# Notebook: a three-helix minibinder on a bacterial tRNA methyltransferase

Target, putative tRNA (cytidine(34)-2'-O)-methyltransferase: MGANLSLMQKPLFKIVLNAPEIPGNTGSIGRTCAALNLELILIHPLGFDISEKAVRRAGLDYWDSIKISEYRDFDHFLESEKPKEEELFFFTKSAEETIFETTITEGSYLIFGSESVGLPKDLLAKFSNRQVCFPILNKEIRSLNLASIATSAAFEGIRQLKGY
Starting binder, a 77-residue minibinder: QLSKAEQLDILYEMLDDALDAMIDYIEQLEETGDSDEEIKKKFLNAYKEYLRVLQMIAVVLNGDDSPDFFAFFFFFN

In silico complex, binder last:
């Protein structure tokens, strides 16, 4: 097989964390991204220094292989990535459509909010038709769910795009 | 007899085990060009286990008989 057949591996999609607060969650999500060849996008402010030991421990053997991009704020992310609106999926508990009813396409951005408050209301209002939920989680359990929800969403995207 | 903390410790270990299995099956599938149907089934089973354990964690954290737990079973069982 030629050296370049599949090895210029664009990530199938990307995981976006807007203002994540807990380093262990970000590290764990980064490990998932590395394992699945997905890009991790961090939108400031972060509740931690990305160099913190806790972030690195959660990523273990995978941390140095994670493709990570950082943006100053959400507008900077939009200006830099220039996503099509149909590529954006905003995860929020209040959405009516579940990820299992949603078609994840190649090049999509799966976007998650902070552990304490989720995504900003004005951001969600701007993209009201791009909201999805993960239907299995209690609406009151937020801080536990970021790493687990993002991981679940990442594997669902892989399942859909790979035909599993 | 198990405390809430002890239940969560067990469930998080189960979650990590399922995650490790999912990653391992993905790596095996990539080695076969995503063509091994038996490994696809194993991946799906591990993913279902991951989601089931996540729901159990949600129930334990809630401390009650949350009906959300069983609604999720509709999608995977």
């Amino acid at each position: 097989m030629g050296a370049n057949l599949s090895l210029m591996q664009k990530p199938l999609f990307k995981i976006v964390l807007n203002a994540p607060e807990i380093p262990g969650n970000t590290g764990s999500i980064g490990r998932t991204c590395a394992a699945l060849n997905l890009e991790l996008i961090l939108i400031h402010p972060l509740g931690f220094d990305i160099s913190e030991k806790a972030v690195r421990r959660a990523g273990l053997d995978y941390w140095d292989s994670i493709k990570i991009s950082e943006y100053r704020d959400f507008d900077h992310f939009l200006e830099s990535e220039k996503p099509k609106e149909e590529e954006l999926f905003f995860f929020t508990k209040s959405a009516e459509e579940t990820i299992f009813e949603t078609t994840i396409t190649e090049g999509s951005y799966l976007i998650f909010g902070s552990e304490s408050v989720g995504l900003p209301k004005d951001l969600l209002a701007k993209f009201s038709n791009r909201q999805v939920c993960f239907p299995i989680l209690n609406k009151e359990i937020r801080s536990l769910n970021l790493a687990s929800i993002a991981t679940s969403a990442a594997f669902e995207g892989i399942r859909q795009l790979k035909g599993y | 007899q198990l405390s809430k903390a002890e239940q969560l410790d067990i469930l998080y270990e189960m979650l990590d085990d399922a995650l490790d299995a999912m990653i391992d099956y993905i790596e095996q599938l990539e080695e076969t060009g995503d063509s091994d149907e038996e490994i696809k089934k194993k991946f799906l089973n591990a993913y279902k286990e991951y989601l089931r354990v996540l729901q159990m964690i949600a129930v334990v954290l809630n401390g009650d008989d949350s009906p959300d737990f069983f609604a999720f079973f509709f999608f995977f069982n």

## The site

Enzymes of this family methylate the ribose of nucleotide 34, the wobble position of certain tRNAs. Every structure and every outcome below is computed; nothing here has been tested at the bench.

The starting binder lays two helices against the target. From helix 1, L19 and M22 rest on the target's F155, I23 on A35, I26 on L36 and Y164, and L29 on Y164. The loop that follows brings D34 to K162 and Y164. On helix 2, K40, F43, L44 and Y47 cover the stretch from F155 to Y164, Y50 and L54 sit by T151, S152 and S148, and L51 and Q55 meet F134 and I136. F72 and F76, near the binder's C-terminus, touch I136 and F100. Each mutant below is built on the running best, which at first is this design.

## Helix 1, the loop and the middle of helix 2

Here's what M22Q together with L29M is predicted to do to this binder: it lowers affinity, and by a large margin. The running best stays. In it, M22 lies on F155 and L29 on Y164. For the mutant, the model finds no placement it trusts, so no new contacts can be read. Q22 puts a polar amide where a greasy side chain met an aromatic ring, which may be part of the trouble; M29 is still greasy, and its share is unknown.

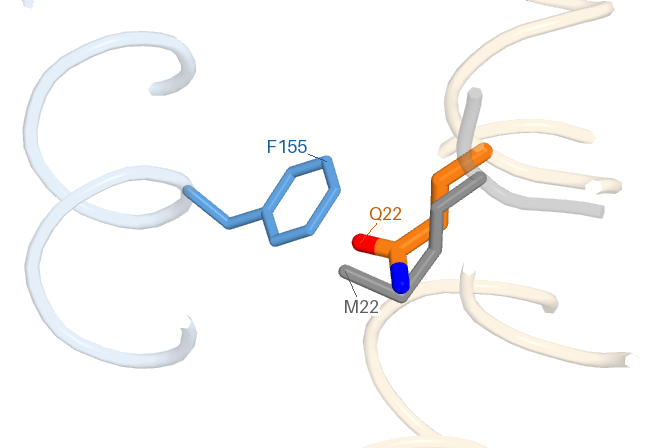
Close-up of M22Q with the target's F155; the old side chain is gray, the new one orange and the target residue blue. These views use one predicted model apiece and draw its polar contacts as dashes; some don't hold up in repeat predictions, and the text doesn't count them.

Should D34E and Y50R be made, recognition of the target is expected to deteriorate. The running best is kept. D34 starts with a salt bridge to K162 plus a hydrogen bond and packing on Y164. E34 holds on to K162 but loses Y164. R50 gives up the tyrosine's packing on T151 and S152 for a hydrogen bond with S152. The longer acid probably keeps the charge pairing at the cost of the tyrosine, though the effect of R50 can't be separated from it.

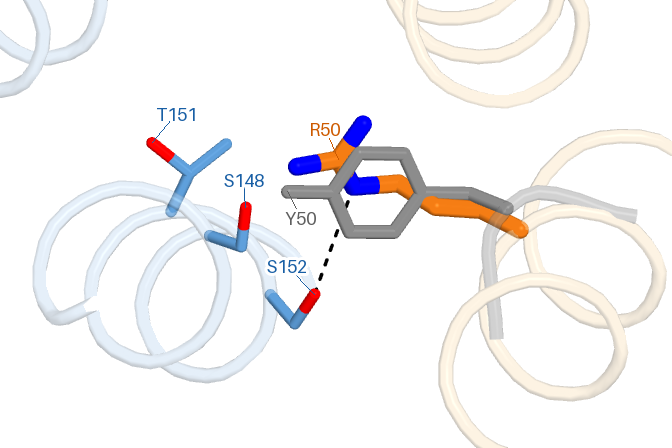
Close-up of Y50R with the target's S148, T151 and S152.

L44Y and L51M in the binder: likely a much poorer binder than the running best, which therefore stands. L44 packs on R159 and Y164, while Y44 keeps only a faint contact with Y164. M51 stays on F134 and adds S152, so its own contacts give no sign of harm. D34 also loses its packing on Y164. The bulkier, more polar Y44 may fit poorly beside Y164, but the two mutations arrive together.

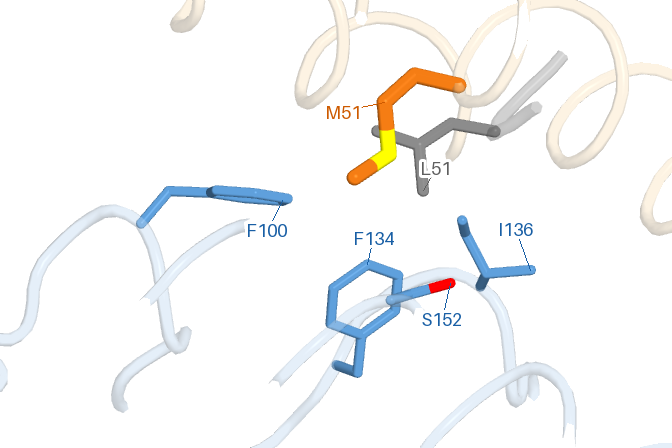
Close-up of L51M with the target's F100, F134, I136 and S152.

With L29V and L61W in place, binding to the target is predicted to be far weaker than for the running best, and neither mutation is carried forward. L29 packs on Y164, and L61, near the end of helix 2, only grazes L144. The mutant has no reliable modelled pose, so its contacts can't be compared. Valine is shorter than leucine and may cover less of Y164; tryptophan is a large addition at a lightly used position. Either could matter.

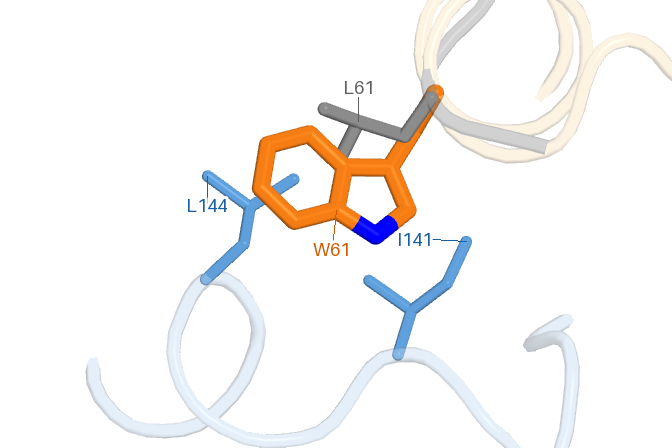
Close-up of L61W, with the variant laid onto the earlier design's pose, and the target's I141 and L144.

The binder bearing E27F and D34S is predicted to engage the target less tightly than the running best does, so the running best is unchanged. E27 has no lasting contact with the target; F27 gains packing on A35 and Y62. S34 keeps the hydrogen bond to Y164 but has no charge to pair with K162. E30 picks up a salt bridge to K162 instead, and L54 lets go of S148. New aromatic contact at 27 evidently doesn't make up for the other changes, of which the lost acid at 34 is a plausible culprit.

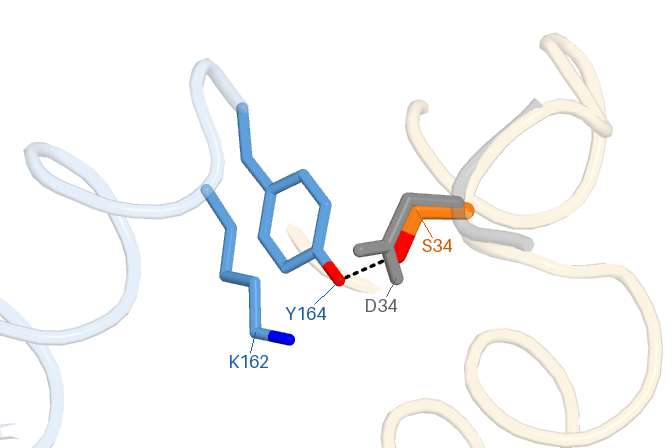
Close-up of D34S with the target's K162 and Y164.

## The center of helix 2

Here's what D20N with F43R is predicted to do to this binder: it lowers affinity severely. The running best remains. D20 has no steady contact in it, whereas F43 packs on F155, R159 and Y164. The mutant's pose can't be trusted, so no replacement contacts can be described. R43 swaps an aromatic ring for a positive charge next to the target's own R159, a likely source of repulsion.

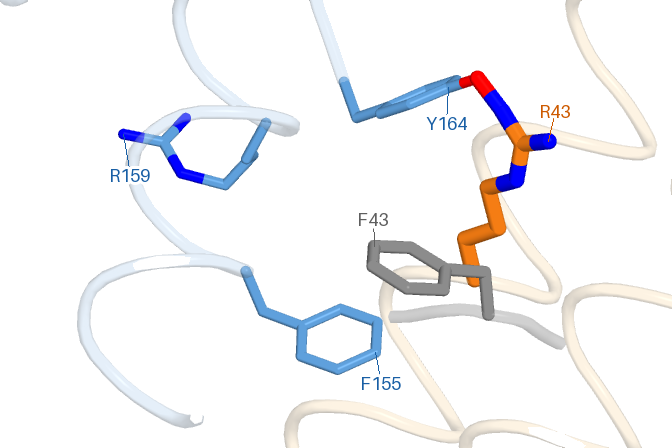
Close-up of F43R with the target's F155, R159 and Y164.

Should E27A and Q55H be made, recognition of the target is expected to continue essentially unaltered. The mutant isn't adopted. Position 27 has no steady target contact before or after. Q55 packs on I136, and H55 hardly reaches it, while F76 gains packing on R159. The simplest inference is that neither original side chain is essential, although small opposing effects could cancel.

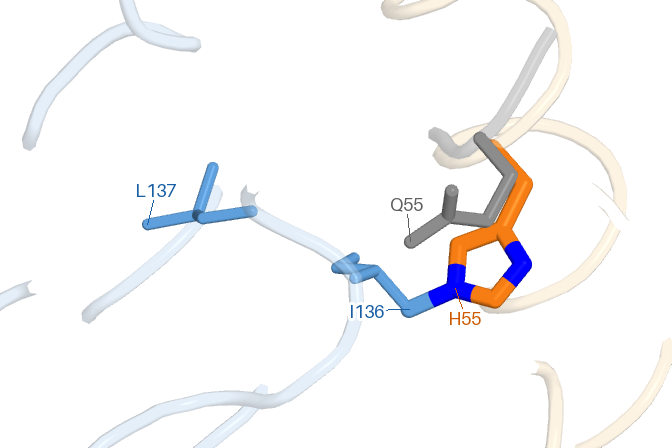
Close-up of Q55H with the target's I136 and L137.

## The C-terminal half of helix 2

L54M and Q55V in the binder: likely a better binder than the running best, and the mutant takes its place. M54 keeps the packing on S148 and adds F134. V55 has no steady contact, so Q55's packing on I136 is gone; Y47 also loses R159 and Y50 loses S152. Methionine's longer, flexible, greasy side chain probably helps by reaching the F134 ring, but the contacts don't settle how much V55 contributes.

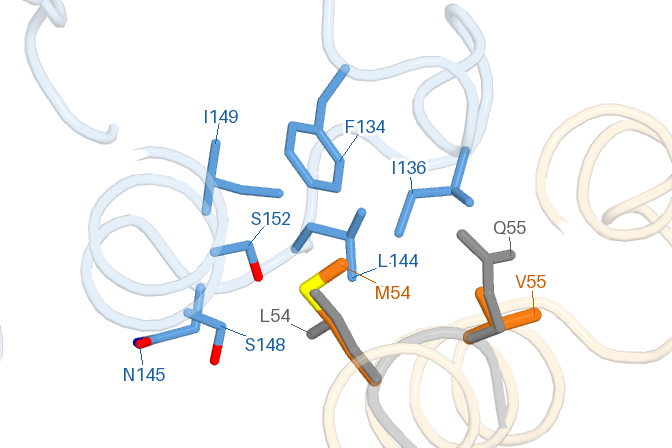
Close-up of L54M and Q55V with the target's F134, I136, L144, N145, S148, I149 and S152.

With V59L and N62E in place, binding to the target is predicted to be stronger than for the running best. Both mutations are carried forward. V59 makes no steady contact, while L59 packs on I141. N62 already packs on I141; E62 keeps that, adds packing on S143, and forms hydrogen bonds with S143 and with the backbone of R142 and S143. A58 gains S143, while L51 and M54 lose F134. The added greasy and polar contacts on this loop plausibly outweigh that loss, with credit shared between the two mutations.

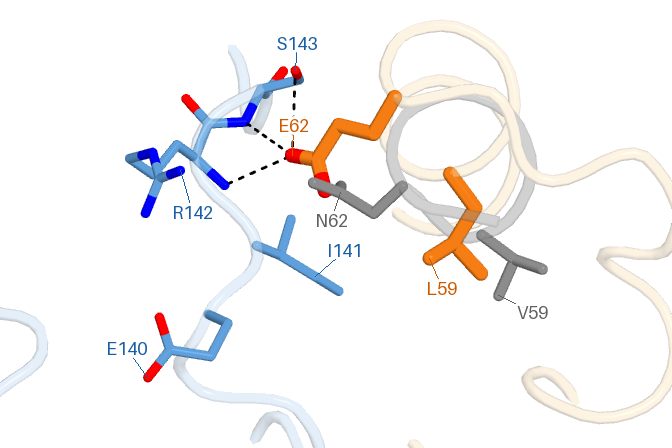
Close-up of V59L and N62E with the target's E140, I141, R142 and S143.

## Across the helix pair

The binder bearing F43R and F73N is predicted to engage the target far less tightly than the running best does, so the running best is retained. F43 still packs on F155, R159 and Y164; F73 has no steady target contact. Again the modelled pose is unreliable. This is the second large loss with R43, each time beside a different partner mutation. That makes the arginine the likelier cause, without isolating it.

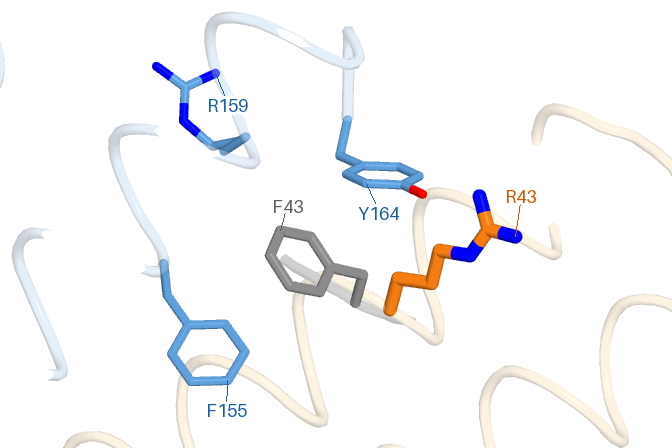
Close-up of F43R in the later background, with the target's F155, R159 and Y164.

Here's what L44I with L61K is predicted to do to this binder: it keeps affinity about unchanged. The running best stays in place. I44 keeps packing on R159 but drops Y164, and K61 loses L61's contact with S143. E62 loses one hydrogen bond, to the backbone of S143, while L51 and M54 regain F134. Isoleucine preserves the greasy character at 44, which may be why the change is tolerated.

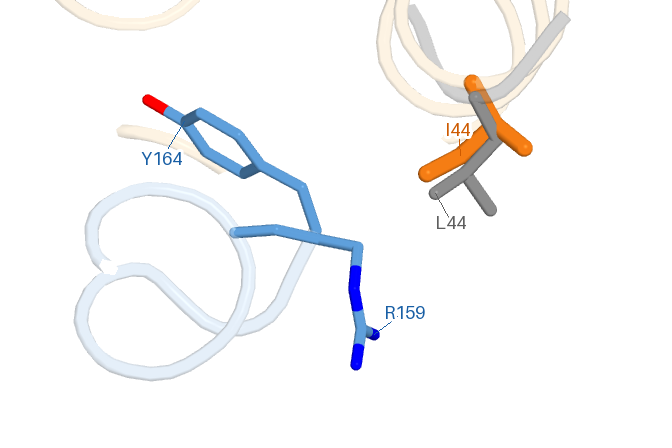
Close-up of L44I with the target's R159 and Y164.

Should A58T and F76Y be made, recognition of the target is expected to deteriorate badly. Neither mutation is kept. A58 packs on S143 and L144; T58 packs on I141 instead. Position 76 has no steady contact with either residue. E62 loses its packing on S143, while I26 gains Y164 and L51 gains F134. These modest shifts don't explain so large a drop.

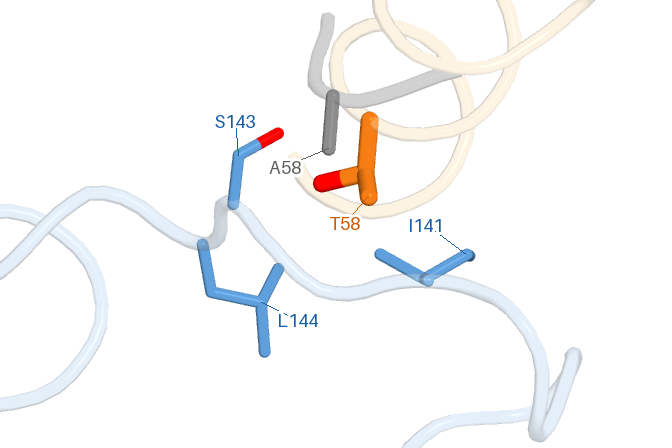
Close-up of A58T with the target's I141, S143 and L144.

D34G and Y50F in the binder: likely a far poorer binder than the running best, which carries on. D34 has its salt bridge to K162 and its contacts with Y164; G34 has no side chain to offer and only brushes Y164. Y50 packs on S148 and T151, and F50 packs on T151 and S152. Since F50 still packs well, the lost acid looks like the heavier blow, but that is an inference from a paired change.

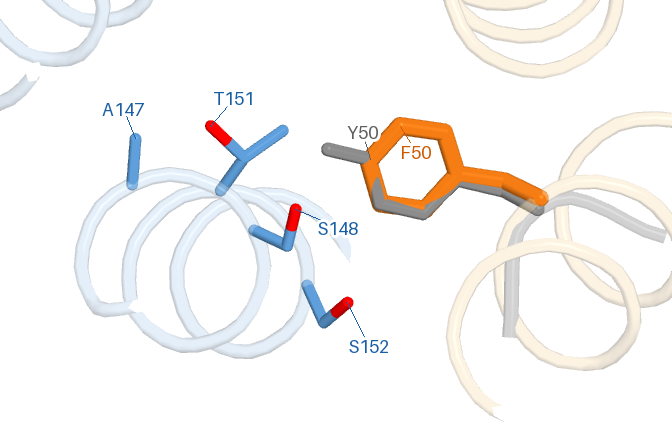
Close-up of Y50F with the target's A147, S148, T151 and S152.

## The start of helix 1 and the core of helix 2

With D16E and L19F in place, binding to the target is predicted to be stronger than for the running best, and the mutant becomes the new one. D16 has no steady contact; E16 forms a salt bridge with R31. L19 packs on F155 alone, while F19 packs on R31, T32, A35, T151 and F155. I23 also gains L36, and L44 loses R159. A longer acid and a larger aromatic ring both gain contacts here, so the two may share the benefit.

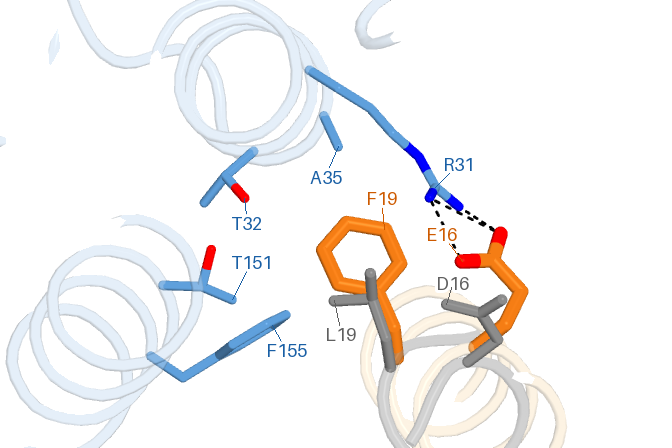
Close-up of D16E and L19F with the target's R31, T32, A35, T151 and F155.

The binder bearing Y47L and V55H is predicted to engage the target about as tightly as the running best does, and isn't carried forward. Y47 packs on F100, S152, F155 and E156 and hydrogen-bonds to the backbone of S152. L47 keeps only faint contacts. H55, in contrast, packs on I136, L137, I141 and L144 and bonds to the backbone of L137. Gains at 55 may offset losses at 47.

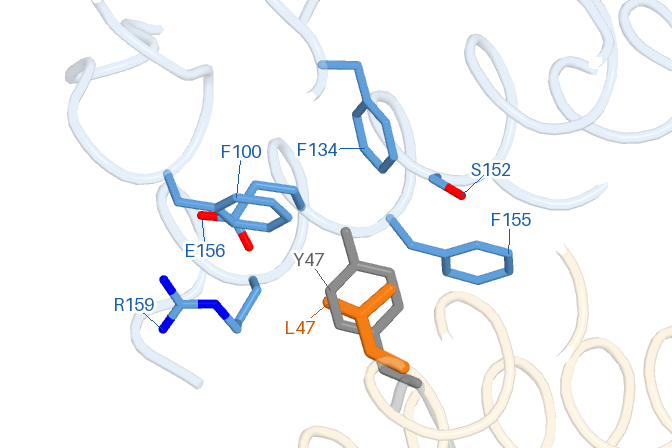
Close-up of Y47L with the target's F100, F134, S152, F155, E156 and R159.

The overall best is therefore the mutant with D16E and L19F, which also carries L54M, Q55V, V59L and N62E. It is predicted to bind far better than the starting design.

Final binder: QLSKAEQLDILYEMLEDAFDAMIDYIEQLEETGDSDEEIKKKFLNAYKEYLRVMVMIALVLEGDDSPDFFAFFFFFN

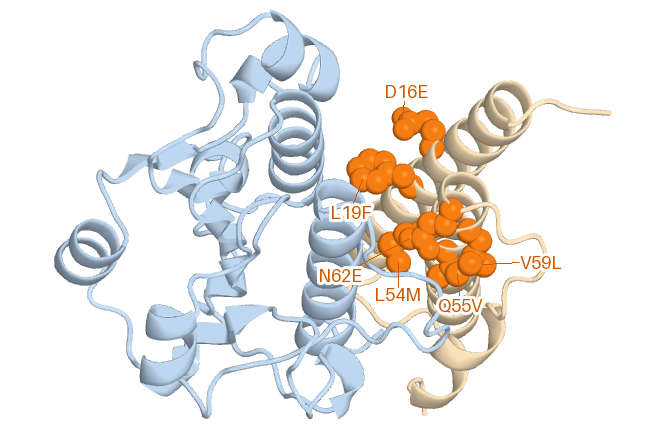
The whole final complex, target pale blue and binder pale orange, with the side chains that differ from the start shown as orange spheres.

## What this target wants from a binder

The predictions favor a greasy, partly aromatic surface against F155 and Y164. F43 is its clearest anchor: both mutants with arginine there fare far worse. M22 and L29 belong to the same surface, and the mutants that change them also fall sharply, though always with two mutations at once. At 19, a phenylalanine that spreads over F155 and its neighbors is favored, in company with D16E.

Acids suit the positive residues at the rim. E16 pairs with R31, and D34 pairs with K162 while also holding Y164. Glutamate, serine and glycine at 34 each appear in a weaker mutant, so aspartate is the safest choice, even though a partner mutation clouds every case.

Toward the end of helix 2, the predictions favor a flexible greasy residue at 54, leucine at 59 for I141, and glutamate at 62 for the polar backbone around R142. Position 55 looks permissive, and 44 seems to accept isoleucine, while the mutant with tyrosine there does poorly. A58 is best left alone, for reasons the contacts don't reveal. Y47 makes many contacts, yet the mutant that loses most of them holds level when H55 adds its own, so its true weight is open.

What to avoid is positive charge beside R159, polar replacements on the F155 surface, and loss of the acid facing K162. One blemish remains in the final model: the binder's D64 sits near the target's E140, two like charges that a neutral or positive residue at 64 might relieve, an idea not tried here.